Biochemist: The target is an archaeal 4Fe-4S ferredoxin, with this sequence: MELMSTNAKGKNIKGKKLLLYGSCLDENPQYLGGFEDYTKLSFCPEKEHINMAFYKLIAMMSVAEELVVITTDGSPHCVQMHYIAEDVLKYSERKFPLRHFVVQNGKMVEVSAEDVKLSRYLSKIKKLRGST

The starting antibody Fv, numbered sequentially along each chain, is: VH: EVQLVESGGGLVQPGGSLRLSCAASGFTLSKYDMHWVRQAPGKGLEWVAYISSSGKYTYYADSVKGRFTISADTSKNTAYLQMNSLRAEDTAVYYCARAGYKDPSTGNYYYAGDYWGQGTLVTVSS VL: DIQMTQSPSSLSASVGDRVTITCRASQSILNFLAWYQQKPGKAPKLLIYSASRLQSGVPSRFSGSRSGTDFTLTISSLQPEDFATYYCQQVMNHPYTFGQGTKVEIK

This is the structural model for those sequences.
Amino acid sequence: MELMSTNAKGKNIKGKKLLLYGSCLDENPQYLGGFEDYTKLSFCPEKEHINMAFYKLIAMMSVAEELVVITTDGSPHCVQMHYIAEDVLKYSERKFPLRHFVVQNGKMVEVSAEDVKLSRYLSKIKKLRGST
Amino acid sequence: EVQLVESGGGLVQPGGSLRLSCAASGFTLSKYDMHWVRQAPGKGLEWVAYISSSGKYTYYADSVKGRFTISADTSKNTAYLQMNSLRAEDTAVYYCARAGYKDPSTGNYYYAGDYWGQGTLVTVSS
Amino acid sequence: DIQMTQSPSSLSASVGDRVTITCRASQSILNFLAWYQQKPGKAPKLLIYSASRLQSGVPSRFSGSRSGTDFTLTISSLQPEDFATYYCQQVMNHPYTFGQGTKVEIK
């Protein structure tokens, strides 16, 4: 179901685990298969404003159990979905589990909150290339 | 009824080529992902190749990458495995398997090989 | 690549026994795990998909479970037709690797 057309406090959200994914994965849905217990919410950051997704997710995460975000790696639009999910956790009054995945070369890779944060700071990435 | 029938196996010399076919019936090939899986005599299962239902995505085991090509012909409802530069270690029974079922009621995607052919033997020896 | 470590490699059991087979993934594969049964000279048959979901037509004595990266196939009461080799397969990331198999033999 689409994030922006979904009732934030309806039966599909309240008490449920949520999977937020970039709508480009609708063409290759295999990465959704490990999340059969999750309510699946699509979002297209090229068609919809990312701040509207933020406000929607704030409302959803007031009643949902956890959030997983999965996107296509290397998209400057899609990486913002990870950024707003971290902001939702930061500004929410209740804490919830938050996990991040990216798809690169047909492979799903889990990334940490620290990886998401680091991707905003080119100077820190420059320093890390010398240490690994 | 869903059925997959492999053909095209046989005896070939090292460096030779074979094309395996996987004829599908009871379902539309273009709505499912397809895999090739092989089993050397007395050994376990080894995944070989994958093609998505759209044909856009193909993946290969490292042992066959550059030598084998998976393809599908939707007009014949048949998947293929083109095997070039064959080696003795490619000797195996080759199975095709369909995958990639999407449940329309839940939106869940089921990727496991739910139907398999009976296999075709490929023997590579000098 | 994701390694699938299956144990035991073989076991002997009697009809009516509870049988447990395990697979461990070298990294997280979530629920992207399938279990297959293979009899000599036959193609593999899907038993369990998505780690715990029973394939249509498979007897309810078969069940699957997951704890982290450890996956278990259980046969609650072994039947004569259950003597076979069992394989797990991860299907999260290519190469979609199998475990090495577990041969279940009659005692």

Structural biologist: Every structure and binding outcome here comes from prediction rather than measurement.

Biochemist: Does binding get worse or better with heavy Tyr109→Leu/light Arg53→Leu?

Structural biologist: Far worse, the prediction says. Heavy Tyr109 in CDR-H3 lies against the target's helical Pro29, Gln30 and Gly33, while light Arg53 in CDR-L2 forms a salt bridge with target Glu36. With the leucines, no reliable binding arrangement emerges. Losing the ring, the charge or both could be responsible.

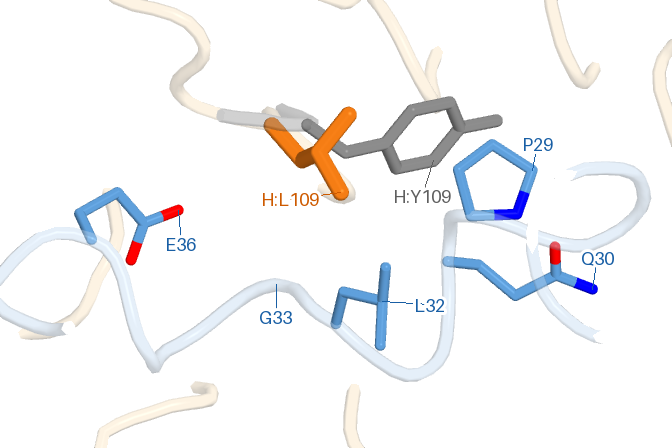
Heavy Tyr109→Leu near target Pro29, Gln30 and Gly33, with the old side chain gray, the new one orange and target residues blue. Here and below, any dashes link polar atoms that lie close in one sampled model; a bond that most other predictions lack is treated as absent in the text.

Biochemist: How would you describe the impact of light His94→Phe?

Structural biologist: Positive in the prediction, so it becomes the current lead. This CDR-L3 histidine touches target Gly106 and Lys107 and hydrogen-bonds to Asn105's backbone. Phenylalanine instead rests against Gly106, bonding backbone to backbone. Heavy Tyr57 gains a hydrogen bond to target Asn28, and heavy Tyr59 to Gly106's backbone, so the nonpolar ring may seat both chains better.

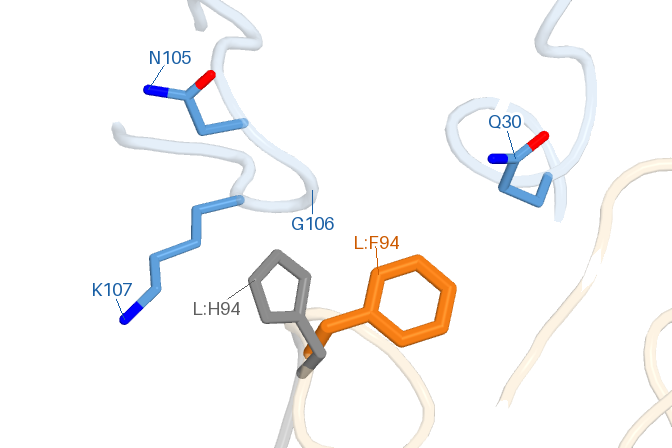
Light His94→Phe beside target Asn105, Gly106 and Lys107.

Biochemist: Is heavy Gly113→Ala/light Tyr49→Arg likely to harm binding?

Structural biologist: No, it is predicted to help, and both swaps carry forward. Light Tyr49, a framework residue, has no stable target contact, whereas arginine forms a salt bridge with target Glu36. Heavy Tyr110 also settles against that glutamate. Charge pairing is the plausible explanation, though heavy 113, which makes no lasting contact either way, could contribute indirectly.

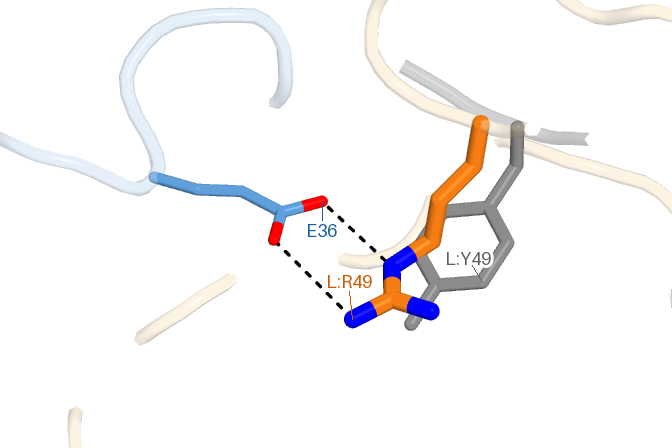
Light Tyr49→Arg with target Glu36.

Biochemist: How does light Phe32→Tyr/light Arg49→Tyr compare with the current lead?

Structural biologist: It probably underperforms. Light Phe32 in CDR-L1 lies against target Tyr31, Gly33, Gly34 and Phe35. Tyrosine adds hydrogen bonds to the backbone of Tyr31 and Gly34, but light Leu30 loses touch with Phe35. Meanwhile, light Tyr49 only grazes target Glu36. The new bonds may not repay the lost salt bridge.

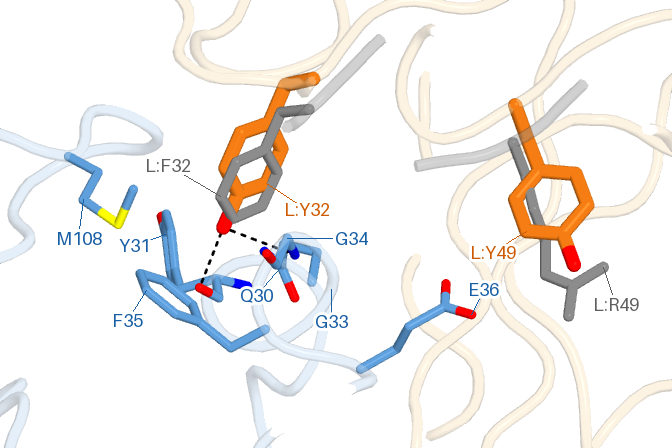
Light Phe32→Tyr/light Arg49→Tyr near target Tyr31, Gly34 and Glu36.

Biochemist: Does binding get worse or better with heavy Ala99→Tyr/light Leu30→Glu?

Structural biologist: Far better, by prediction, making this the current lead. Light Leu30 in CDR-L1 touches target Phe35 and Phe101. Glutamate keeps Phe101 and forms a salt bridge with target Arg99, despite the like charge of Glu110 nearby. Heavy 99 has no stable target contact before or after, but tyrosine might reshape CDR-H3, so the credit cannot be divided.

Elsewhere, heavy Tyr50 gains a hydrogen bond to target Gln30, and light Ser50 to Gly33's backbone. Heavy Tyr57 loses its bond to target Asn28, and heavy Lys102 its salt bridge with Asp26.

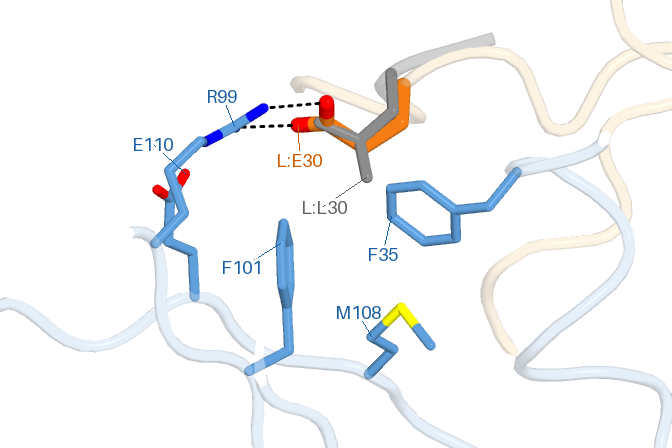
Light Leu30→Glu among target Arg99, Phe101 and Glu110.

Biochemist: What impact does light Asn93→Asp have?

Structural biologist: Negligible, most likely, so the current lead stays. Both side chains at this CDR-L3 position touch target Lys107 and hydrogen-bond to Met108's backbone. Their similar shapes seem to matter more than charge, and no salt bridge with the lysine appears.

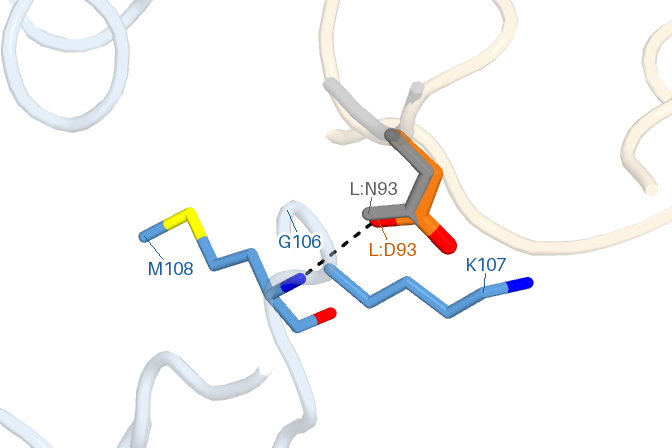
Light Asn93→Asp beside target Lys107 and Met108.

Biochemist: Would light Asn31→Leu be harmful?

Structural biologist: Yes, it is predicted to weaken binding, so asparagine stays. Either residue at this CDR-L1 position touches Gly34 in a target loop, so the contacts don't explain the decline. Perhaps a polar group suits a glycine's exposed backbone better.

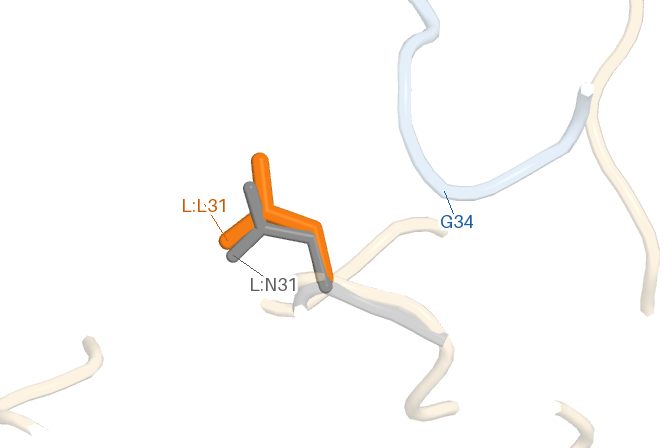
Light Asn31→Leu next to target Gly34.

Biochemist: How does heavy Tyr59→Asp/light Phe94→Asn measure up?

Structural biologist: It probably falls short of the current lead. Heavy Tyr59 in CDR-H2 covers target Asn105 and Gly106, while aspartate makes no lasting contact. Light Asn94 keeps a backbone hydrogen bond to target Lys107 but loses phenylalanine's hold on Gly106. That loop seems to favor broad rings, though both go at once here.

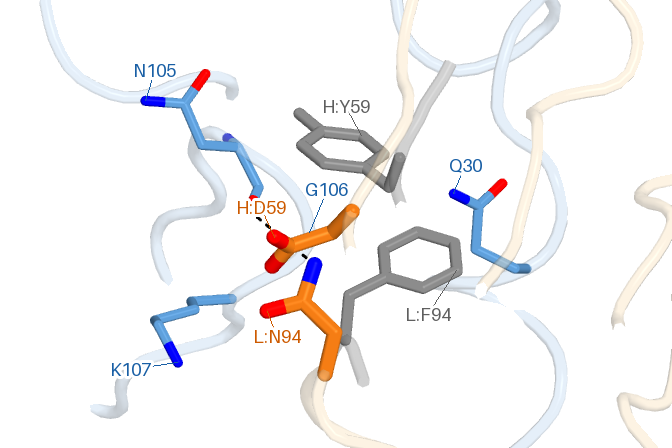
Heavy Tyr59→Asp/light Phe94→Asn around target Asn105, Gly106 and Lys107.

Biochemist: Which way does binding move with heavy Ser52→Val/light Arg53→Tyr?

Structural biologist: It is predicted to worsen. Heavy Ser52 in CDR-H2 just brushes target Glu27, and valine also skims Asn28 and Gln30. Light Arg53 now touches target Glu36 without a salt bridge, as does tyrosine. The contacts say little, but valine may crowd the helix, or the acidic surface may favor arginine's charge.

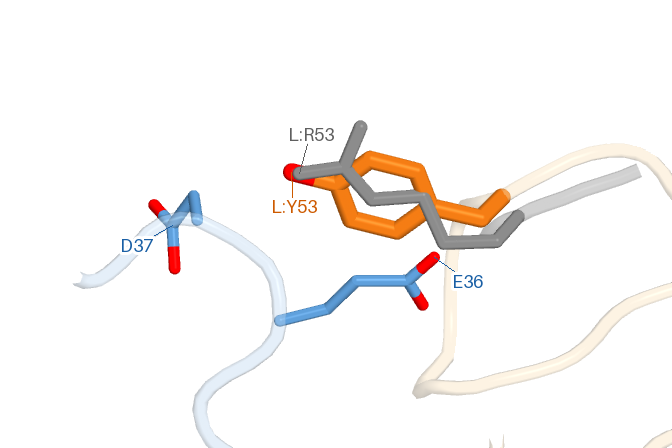
Light Arg53→Tyr near target Glu36 and Asp37.

Biochemist: What is the effect of heavy Ser54→Pro/heavy Tyr57→Trp?

Structural biologist: Negligible in the prediction, and neither is kept. In CDR-H2, proline grazes target Glu27 as serine does. Tryptophan retains tyrosine's contact with target Asn28 and extends to Glu27, so a larger ring appears to fit without evident benefit.

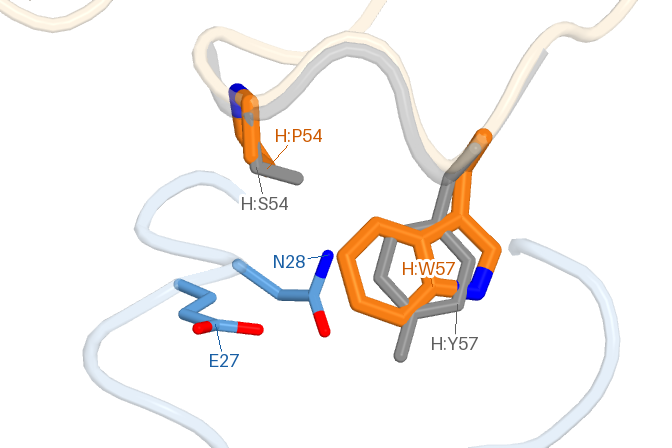
Heavy Ser54→Pro/heavy Tyr57→Trp by target Glu27 and Asn28.

Biochemist: Is light Arg53→Ile/light Asn93→Trp likely to hurt?

Structural biologist: Yes, predicted binding is far worse, with no dependable placement on the target. Isoleucine removes a positive charge beside target Glu36. Tryptophan replaces a small residue that touches target Lys107 and bonds to Met108's backbone, and it may be too bulky for that strand. Either swap could be responsible.

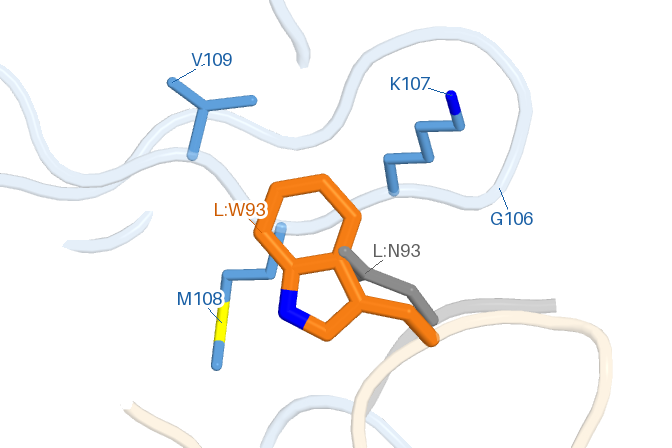
Light Asn93→Trp near target Gly106, Lys107 and Met108.

Biochemist: How does heavy Lys56→Arg fare against the current lead?

Structural biologist: It probably matches it, so lysine stays. Both form a salt bridge from CDR-H2 to target Glu27, suggesting that either positive side chain serves.

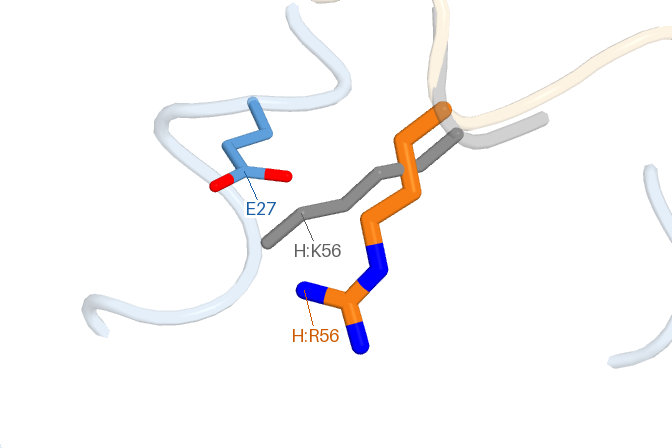
Heavy Lys56→Arg with target Glu27.

Biochemist: Can you tell me whether binding weakens or strengthens with heavy Tyr59→Phe/heavy Tyr109→Thr?

Structural biologist: Neither, according to the prediction, and the current lead stands. Heavy Phe59 still covers target Asn105 and Gly106 without tyrosine's hydrogen bond, so the hydroxyl looks dispensable. Heavy Tyr109 now touches target Pro29 and Leu32, and threonine keeps only Leu32. Heavy Tyr101 takes up Pro29, perhaps compensating, although heavy Asp103 approaches the like-charged target Glu36.

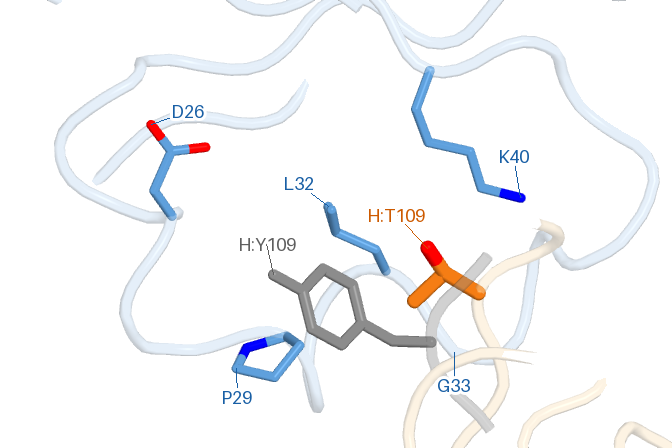
Heavy Tyr109→Thr near target Pro29 and Leu32.

Biochemist: How would you rate the impact of heavy Ser52→Leu/light Asn93→Asp?

Structural biologist: Strongly negative in the prediction, which finds no convincing complex. Light Asp93 alone is predicted to be neutral and preserves the contacts with target Lys107 and Met108, so suspicion falls on heavy Leu52. Serine only brushes target Glu27, yet there may be little room for more, which also fits the decline in the valine candidate.

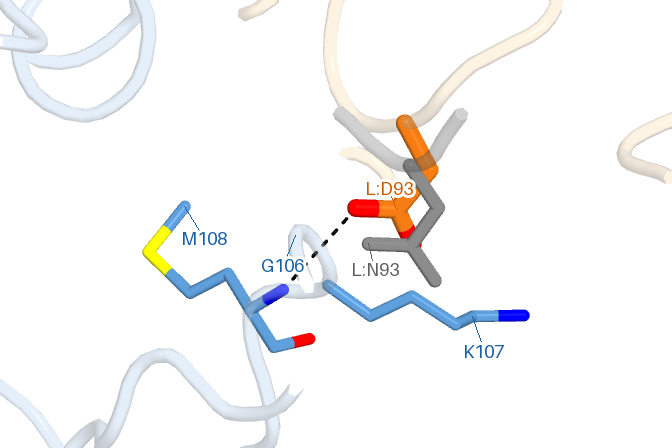
Light Asn93→Asp alongside target Gly106, Lys107 and Met108.

Biochemist: Should we expect harm from heavy Tyr109→His/light Ser50→Asn?

Structural biologist: Yes, binding is predicted to weaken. Heavy His109 keeps target Leu32 and trades Pro29 for Lys40, while heavy Tyr101 and Asp103 shift as in the threonine candidate. Light Ser50 in CDR-L2 hydrogen-bonds to target Glu36 and Gly33's backbone, whereas asparagine merely touches Gly34 and Glu36. Those lost bonds are a plausible cause, though histidine may contribute.

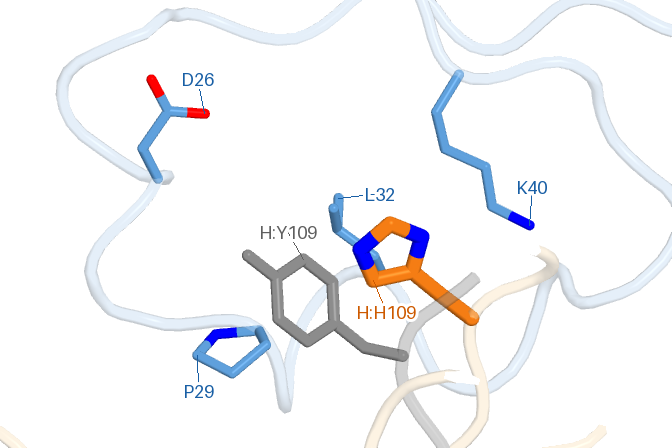
Heavy Tyr109→His among target Pro29, Leu32 and Lys40.

Biochemist: Which design comes out best overall?

Structural biologist: The one carrying heavy Ala99→Tyr/heavy Gly113→Ala/light Leu30→Glu/light Tyr49→Arg/light His94→Phe. It is predicted to bind far better than the start, with a confidently modelled interface. Its sequence is: VH: EVQLVESGGGLVQPGGSLRLSCAASGFTLSKYDMHWVRQAPGKGLEWVAYISSSGKYTYYADSVKGRFTISADTSKNTAYLQMNSLRAEDTAVYYCARYGYKDPSTGNYYYAADYWGQGTLVTVSS VL: DIQMTQSPSSLSASVGDRVTITCRASQSIENFLAWYQQKPGKAPKLLIRSASRLQSGVPSRFSGSRSGTDFTLTISSLQPEDFATYYCQQVMNFPYTFGQGTKVEIK

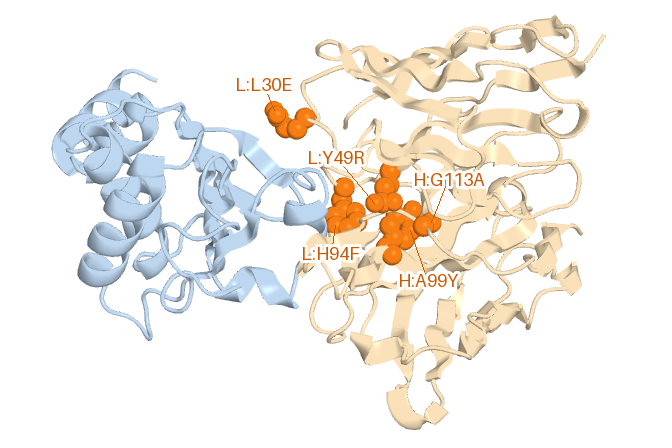
The final complex, with the target pale blue, the binder pale orange and side chains that differ from the start as orange spheres.

Biochemist: So what does this target want from a binder?

Structural biologist: The predictions favor complementary charges: arginine at light 49 for target Glu36, lysine or arginine at heavy 56 for Glu27, and glutamate at light 30 for Arg99. Light Ser50 and heavy Asn108 add hydrogen bonds around Glu36.

They also favor aromatic rings over the target's glycine-containing stretches, with light Phe32 at Gly33 and Gly34, and light Phe94 plus tyrosine or phenylalanine at heavy 59 around Gly106. Heavy Tyr50, Tyr109 and Tyr111 line the target helix, though threonine appears tolerable at heavy 109. Small polar residues seem to suit heavy 52 and light 31, 50 and 93.

The predictions argue against leucine at light 31, and suggest caution about adding bulk at heavy 52 or light 93, stripping the rings from heavy 59 and light 94, or replacing the arginines at light 49 and 53. Apart from light 31, those cautions rest on paired swaps, so each position's share remains uncertain.